Side-chain edits to a nanobody against a Fulvimarina manganoxydans response regulator

The target is a response regulator receiver domain-containing protein from Fulvimarina manganoxydans: MTQTKRLGVLVVESDPLLLLFASDAAADAGLIPYEARDSARALQILNQDERDDLGTIFVDTDLAERADGMDLAWTVHRLRPDIRIVVTSAGRTPDPKTMPPGCIYFGKPYNIYDLMSLLREAFSASAD

The starting nanobody, numbered sequentially along its chain: QVQLQESGGGLVQAGGSLRLSCAASGRISSNLVMGWFRQAPGKEREFVTAISMSSGRTNYADSVKGRFTISRDNAKNTAYLQMNSLKPEDTAVYYCAGNQYDPDNPNKIITYWGQGTQVTVSS

This is the structural model for those sequences.
């Protein structure tokens, strides 16, 4: 039996070329990307009435400052606990205590196939 | 290796239009993203717009939304930037950029740059 799954992926990345790259990876993985270059736009998308289709957020903690992207992740965790959270950053893996419970860390640099696999896995888990 | 050949640009009065082109050649991957950055005198280079050559997805800086349109011709591996309703603050050197996986190292994304095209908008 096929259920309607939440195919939406909110991609939050301040680098405009990486944003399109990650959005294409989501689309190639069979998902529907929604794009934001900052936290304000990301929250705007999350608050749209039609965004019931969001199942995953992929957020770069290095938006304006590292804390800005992580603050967004915590906000999503509080407001939409149904959304799977994937956090990416350059450099060292964040302290797990500073990340929302159940959040997935996916470090830079990454290649397109690893990103597609991650997004498919995150989607499958949310659709359980 | 990817080479970017830019064309277009020039001098135009405020309110006018220009069209820039950027043709990519060499080892082009299926996930090439192309776009423009610009740099005004004494300013940092800033993002203008980009397009995915495979999907056609686009991204625009807020300052150019509604006035600039990026498009593609995949047969020519070429991106086009249509600039309408130009303002003096659009005066800058416009740099074409391309972003893709390194064919020799698929774990690495490389950005290629053109040499730049001057756009001057007079009052």
């Amino acid at each position: 039996m096929t259920q309607t799954k939440r195919l939406g992926v909110l991609v939050v990345e301040s680098d405009p070329l990486l944003l399109l790259f990650a959005s294409d990876a989501a689309a190639d993985a069979g998902l529907i990307p929604y794009e934001a270059r900052d936290s304000a736009r990301a929250l705007q998308i999350l608050n749209q009435d039609e965004r019931d289709d969001l199942g995953t957020i992929f957020v770069d903690t290095d938006l304006a400052e590292r804390a800005d992207g992580m603050d967004l992740a915590w906000t999503v965790h509080r407001l939409r606990p149904d959304i799977r959270i994937v956090v990416t950053s350059a450099g060292r893996t964040p302290d797990p205590k500073t990340m929302p419970p159940g959040c997935i860390y996916f470090g830079k640099p990454y290649n397109i196939y690893d990103l597609m696999s991650l997004l498919r896995e995150a989607f499958s888990a949310s659709a359980d | 290796q990817v080479q970017l050949q830019e064309s277009g640009g020039g001098l135009v009065q405020a309110g006018g239009s220009l069209r820039l082109s950027c043709a990519a050649s060499g080892r082009i991957s299926s996930n090439l993203v192309m776009g423009w950055f610009r740099q005004a005198p004494g300013k940092e280079r800033e993002f203008v717009t980009a397009i995915s050559m495979s999907s056609g997805r686009t991204n625009y800086a807020d300052s150019v939304k509604g006035r600039f349109t990026i498009s593609r011709d995949n047969a020519k591996n070429t991106a086009y930037l249509q600039m309408n309703s130009l303002k003096p603050e659009d005066t800058a050197v416009y740099y074409c950029a391309g972003n893709q996986y390194d064919p020799d190292n698929p774990n690495k994304i490389i950005t290629y740059w053109g040499q730049g095209t001057q756009v001057t908008v007079s009052s």

All structures and binding effects here are computed estimates, and none has been tested experimentally.

1. R57S edits the binder's CDR2, where the arginine forms a salt bridge with target D24. Against the starting design, the prediction is a loss in affinity. Serine only grazes target L20 and D24, so it is probably too short to replace the contact arginine provides. The starting sequence remains the working design.

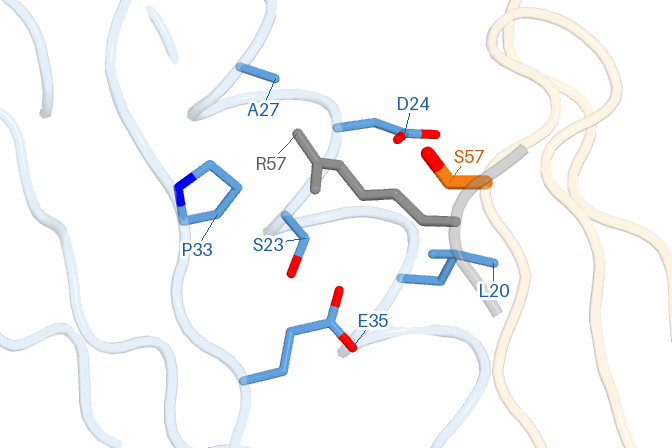
R57S beside target L20, D24 and E35, with the old side chain in gray, the new one in orange and target residues in blue. The close-ups each come from a single predicted structure, whose polar contacts are dashed; the discussion ignores those that don't recur across predictions.

2. N99L edits CDR3, where the asparagine rests against target L17. This variant shows improved predicted binding. Leucine keeps that contact and also reaches target L18 and F21. All three are nonpolar, so a hydrocarbon side chain likely suits them better than an amide, which is costly to bury without hydrogen-bond partners. N99L joins the working design.

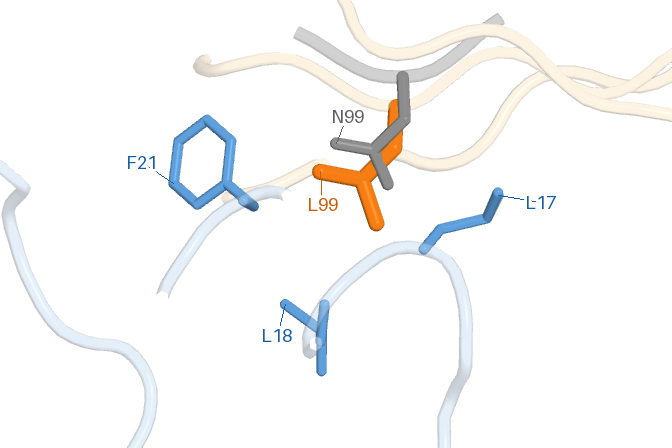
N99L with target L17, L18 and F21.

3. P106Q replaces a CDR3 proline that just brushes target N111. The edit is expected to leave the binder about as potent as the working design. Q106 makes a backbone hydrogen bond to N111, and binder K108 now lies against target P109, but binder Y101 loses its hydrogen bond to the backbone of target I112. These changes may cancel out, and the proline stays.

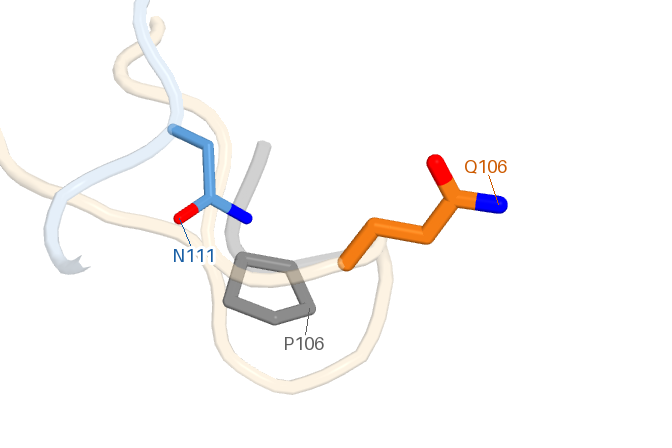
P106Q with target N111.

4. Y101H changes a CDR3 tyrosine that contacts target F21, N111 and I112 and hydrogen-bonds to the backbone of Y110 and I112. In the model, the binder ends up hardly more or less sticky. Histidine retains all the packing and the I112 bond, giving up only the bond to Y110. That suggests a smaller polar ring can do much the same job. The edit is not kept.

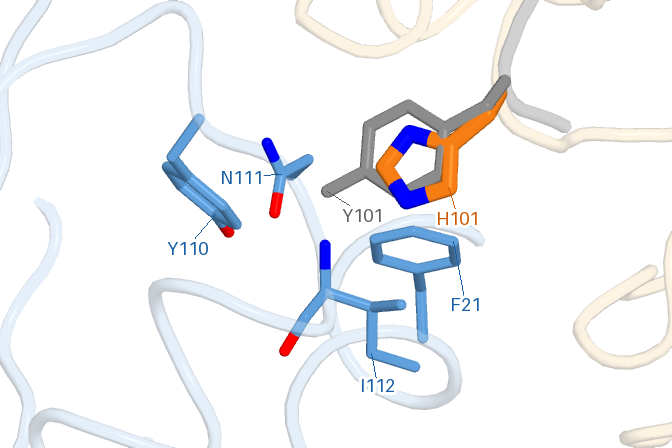
Y101H with target F21, Y110, N111 and I112.

5. G35I puts a branched side chain on a CDR1 glycine that has only marginal contact with target L17. The computed result is a large loss in affinity. No reliable binding pose emerges, so there are no new contacts to interpret. Isoleucine might seem a natural partner for a leucine, but there may simply be no room for it. The glycine stays.

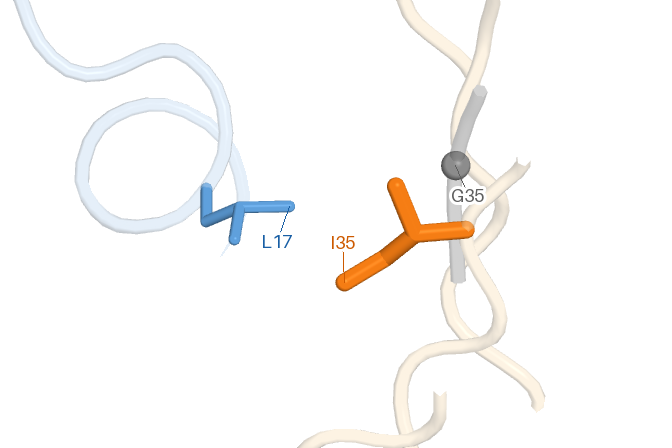
G35I with target L17.

6. R57F replaces the CDR2 arginine, whose salt bridge in the current working design is with target E35. The variant shows essentially unchanged predicted binding. Phenylalanine lies against target A27, while binder F47 loses its contact with target R37. Since serine fares worse here and an uncharged ring holds level, size may matter more than charge, although the two edits are made on different backgrounds. R57 is retained.

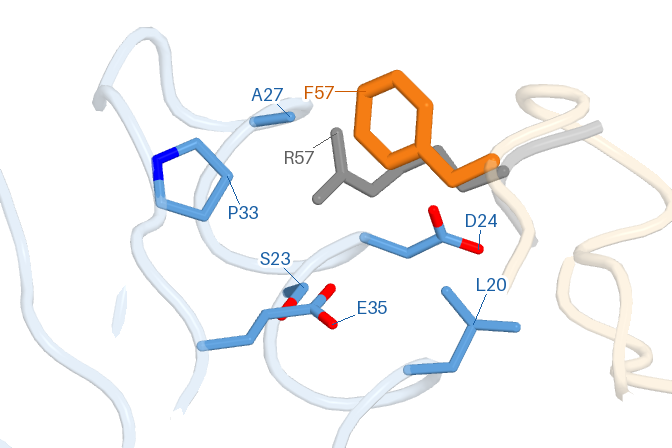
R57F with target D24, A27, P33 and E35.

7. S55N changes a CDR2 serine that hydrogen-bonds to target D24. The binder is predicted to be about equally potent. Asparagine makes a hydrogen bond to the same residue, and an amide or a hydroxyl can each donate to a carboxylate, so this looks like an even exchange. The working design keeps serine.

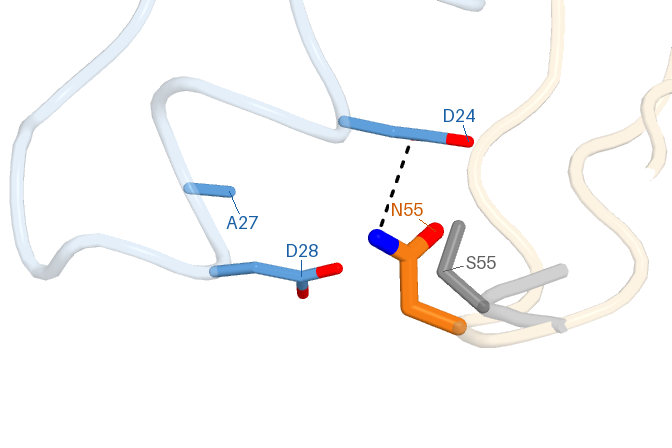
S55N with target D24, A27 and D28.

8. V33G removes a CDR1 side chain that nestles against target L17, L20 and F21. The modeled binder becomes far less sticky. Glycine keeps only a faint contact with L17, and the damage spreads: binder N31 and L99 both lose target F21, and binder Y101 no longer packs against target I112. The valine probably both covers the nonpolar patch and helps seat the surrounding loops, and it stays.

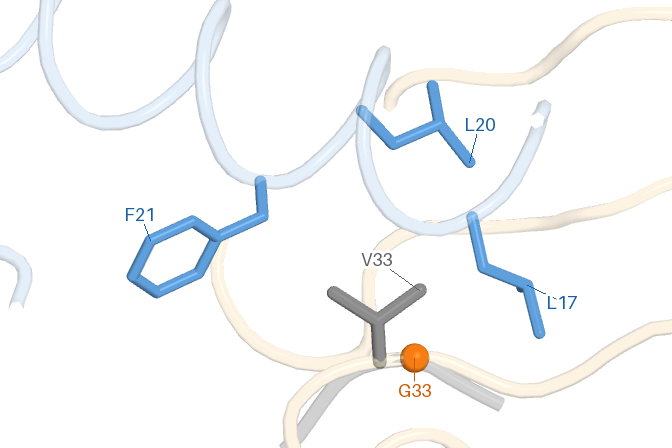
V33G with target L17, L20 and F21.

9. G35A adds a single methyl group to the CDR1 glycine that grazes target L17. The prediction is a loss in affinity. Alanine does pack against L17, but three other contacts disappear: binder F37 with target P16, binder F47 with target R37, and binder L99 with target L18. Even a methyl seems to push the surfaces out of register, so one new contact can be a poor bargain. The edit is dropped.

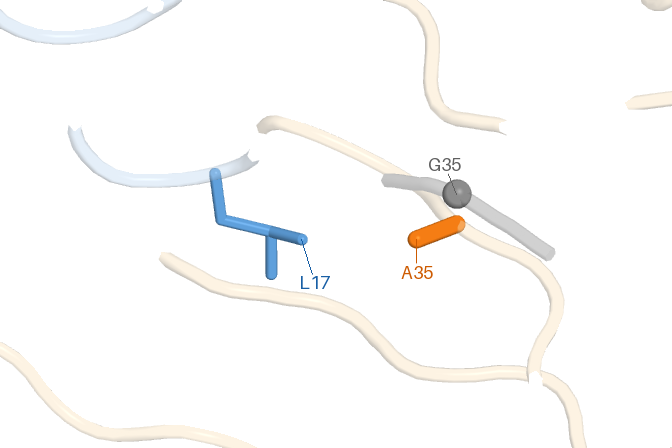
G35A with target L17.

10. I109T changes a CDR3 isoleucine that leans on target F21. This variant shows about the same predicted binding. Threonine still contacts F21, probably because it shares isoleucine's beta branching and has a methyl group to offer the ring. Some polarity appears acceptable here, but the working design keeps isoleucine.

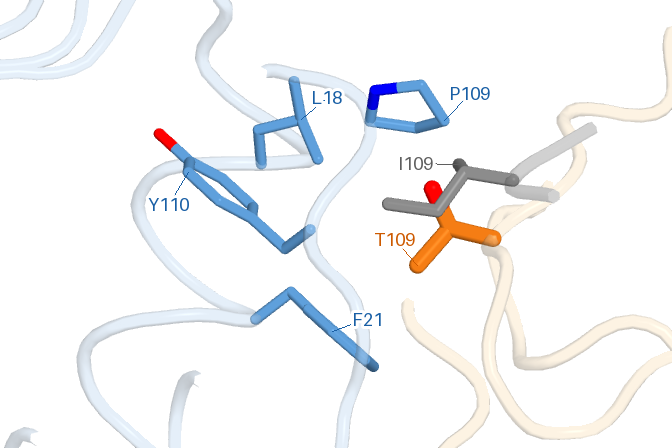
I109T with target L18, F21, P109 and Y110.

11. Y101Q returns to the CDR3 tyrosine that packs against target F21, N111 and I112 and bonds to the backbone of Y110 and I112. The edit is expected to make the binder more potent. Glutamine keeps the F21 and N111 contacts and the I112 hydrogen bond, but loses the I112 packing and the Y110 bond. Elsewhere, binder R57 gains contact with target P33. The contacts do not readily explain the gain, though a flexible amide may meet the backbone more comfortably than a tyrosine or histidine ring. Y101Q joins N99L in the working design.

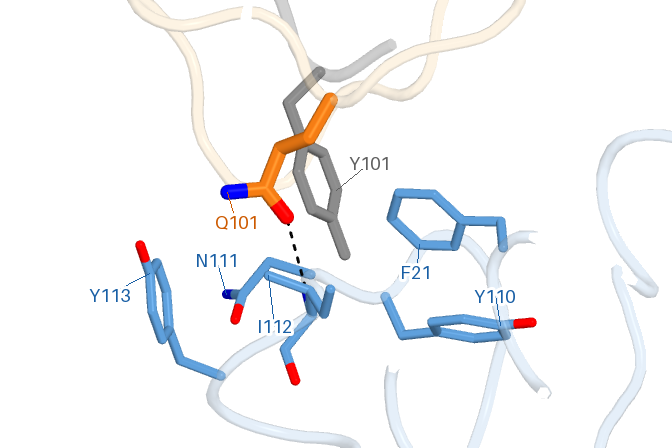
Y101Q with target F21, Y110, N111 and I112.

12. L99V shortens the CDR3 leucine that spans target L17, L18 and F21. In the model, this leaves the binder less sticky. Valine reaches only L17, just as the original asparagine does. Being nonpolar is apparently not enough, and the side chain also needs the length to reach L18 and F21. Leucine stays.

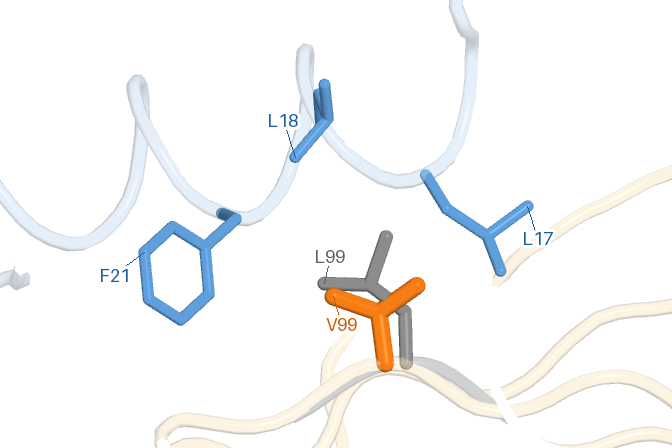
L99V with target L17, L18 and F21.

13. G35Y places an aromatic ring at the CDR1 glycine that brushes target L17. The computed outcome is a large loss in affinity. As with isoleucine, the model finds no dependable pose. Alanine hurts and both bulkier residues hurt much more, which points to a tight space that is best left without a side chain. Glycine is kept.

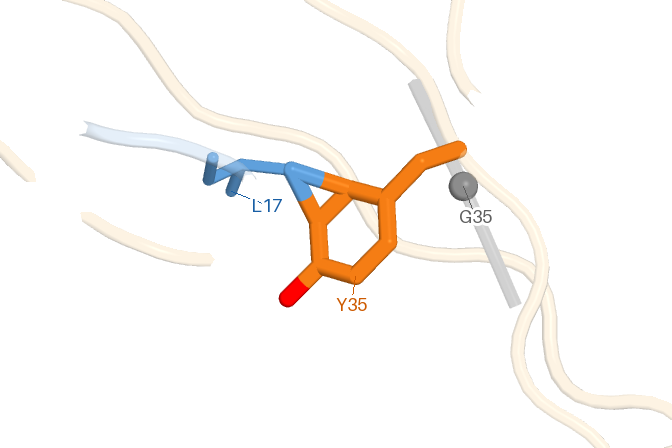
G35Y with target L17.

14. V33M lengthens the CDR1 residue that sits against target L17, L20 and F21. The variant shows little change in predicted binding. Methionine holds all three contacts and extends to target D24. Binder S54 also gains a hydrogen bond to D24, while binder R57 loses target P33. Taken with the glycine result, this suggests that covering the nonpolar patch is what counts and extra reach adds little. Valine remains.

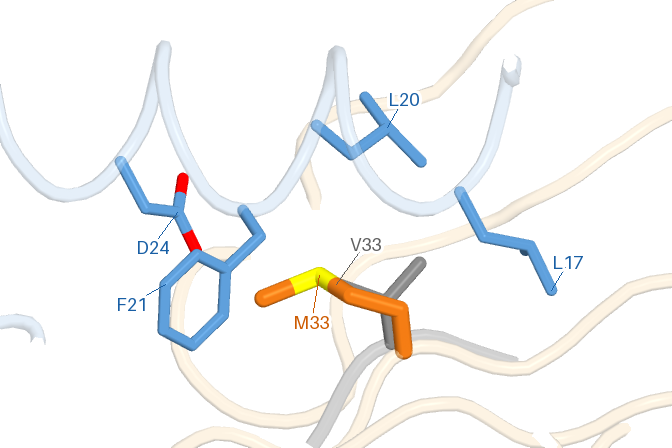
V33M with target L17, L20, F21 and D24.

15. S54G strips the side chain from a CDR2 serine that is only loosely in touch with target D24. The binder is expected to be about as potent as before. Glycine makes no consistent contact with the target, so the serine probably contributes little, with nearby binder residues already engaging D24. The edit is not carried forward.

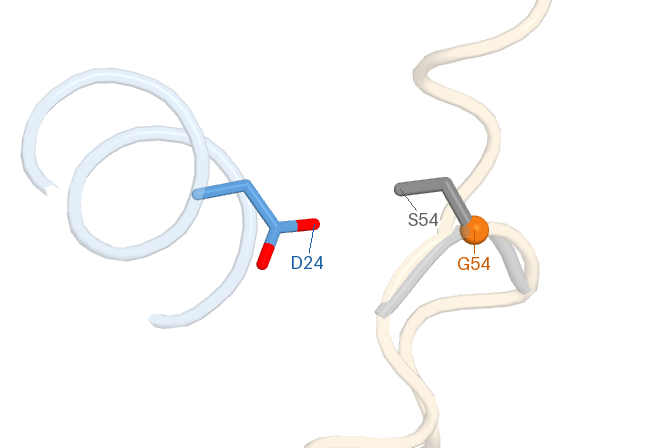
S54G with target D24.

16. P106Q comes up again, now with Q101 in the working design and the proline lightly touching target Y110 and N111. The modeled binder is about as sticky as before. Glutamine skims target N111 and Y113, and binder N107 loses its hydrogen bond to N111. The backbone bond that Q106 makes in variant 3 is absent, so it may depend on the surrounding loop. Proline stays.

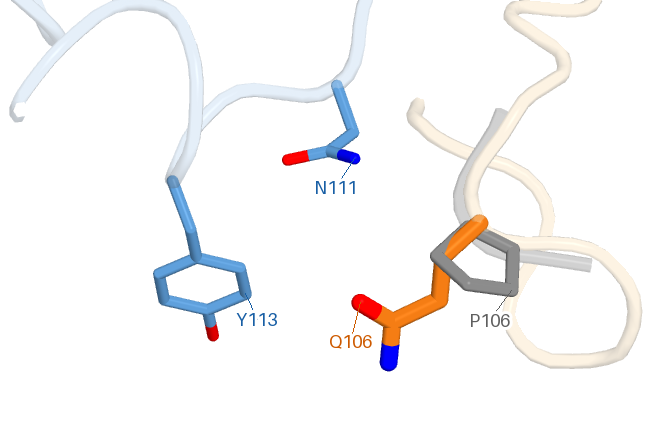
P106Q with target N111 and Y113.

17. P106E puts a negative charge at the same CDR3 position, where proline grazes target Y110 and N111. The prediction is no appreciable change in affinity. Glutamate has the same faint contacts and forms no salt bridge. With proline, glutamine and glutamate all behaving alike, this position probably lies at the rim of the interface. The working design is unchanged.

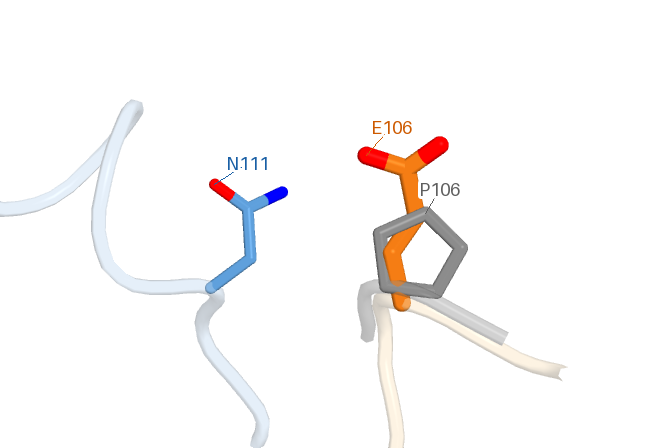
P106E with target N111.

18. I51L swaps a CDR2 isoleucine, in marginal contact with target L20, for its isomer. This variant shows much the same predicted binding. Leucine is equally distant from L20, so moving the branch point seems to offer the target nothing new. The edit is not kept.

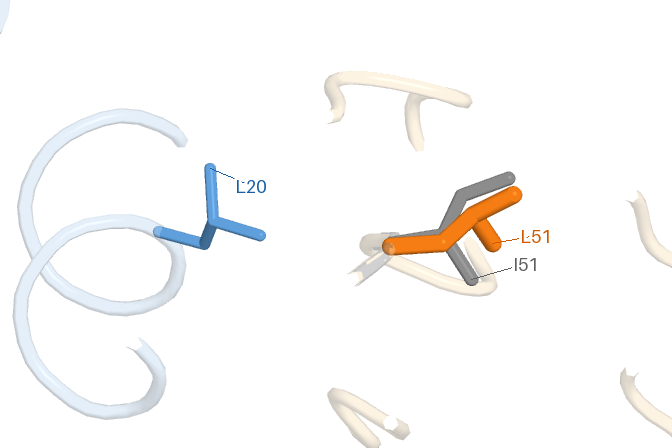
I51L with target L20.

The best design overall is N99L+Y101Q, which has a confidently modeled interface and is predicted to bind far better than the start. Its sequence is: QVQLQESGGGLVQAGGSLRLSCAASGRISSNLVMGWFRQAPGKEREFVTAISMSSGRTNYADSVKGRFTISRDNAKNTAYLQMNSLKPEDTAVYYCAGLQQDPDNPNKIITYWGQGTQVTVSS

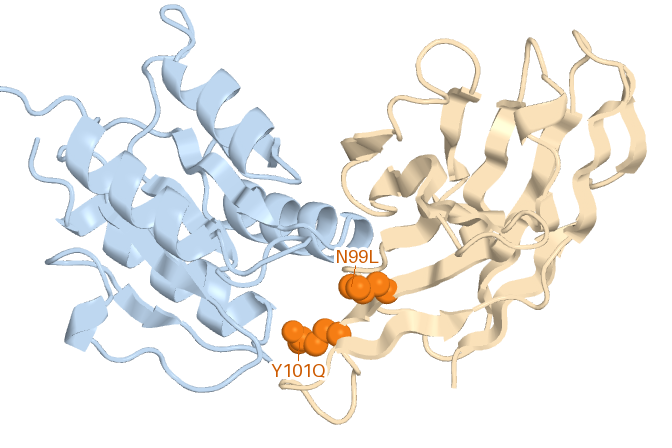
The final complex, with the target in pale blue, the binder in pale orange and the N99L and Y101Q side chains as orange spheres.

For this target, the predictions favor close coverage of the helical nonpolar patch formed by L17, L18, L20 and F21. Binder position 99 does best with leucine, which is both nonpolar and long enough, and position 33 needs a nonpolar side chain such as valine or methionine. Binder N31 and I109 also contact F21, while framework F37 and F47 lie against target P16, though of these four only I109 is varied.

Around that patch, the models favor glutamine at binder position 101, hydrogen-bonding to the backbone of target I112. Target D24 takes hydrogen bonds from binder S52 and S55, with asparagine an acceptable substitute at 55. Binder position 57 seems to need a large side chain, either arginine or phenylalanine. The edits tried at binder positions 51, 54 and 106 make little predicted difference. What the predictions disfavor is adding a side chain at binder G35, removing the one at 33, or shortening those at 57 and 99.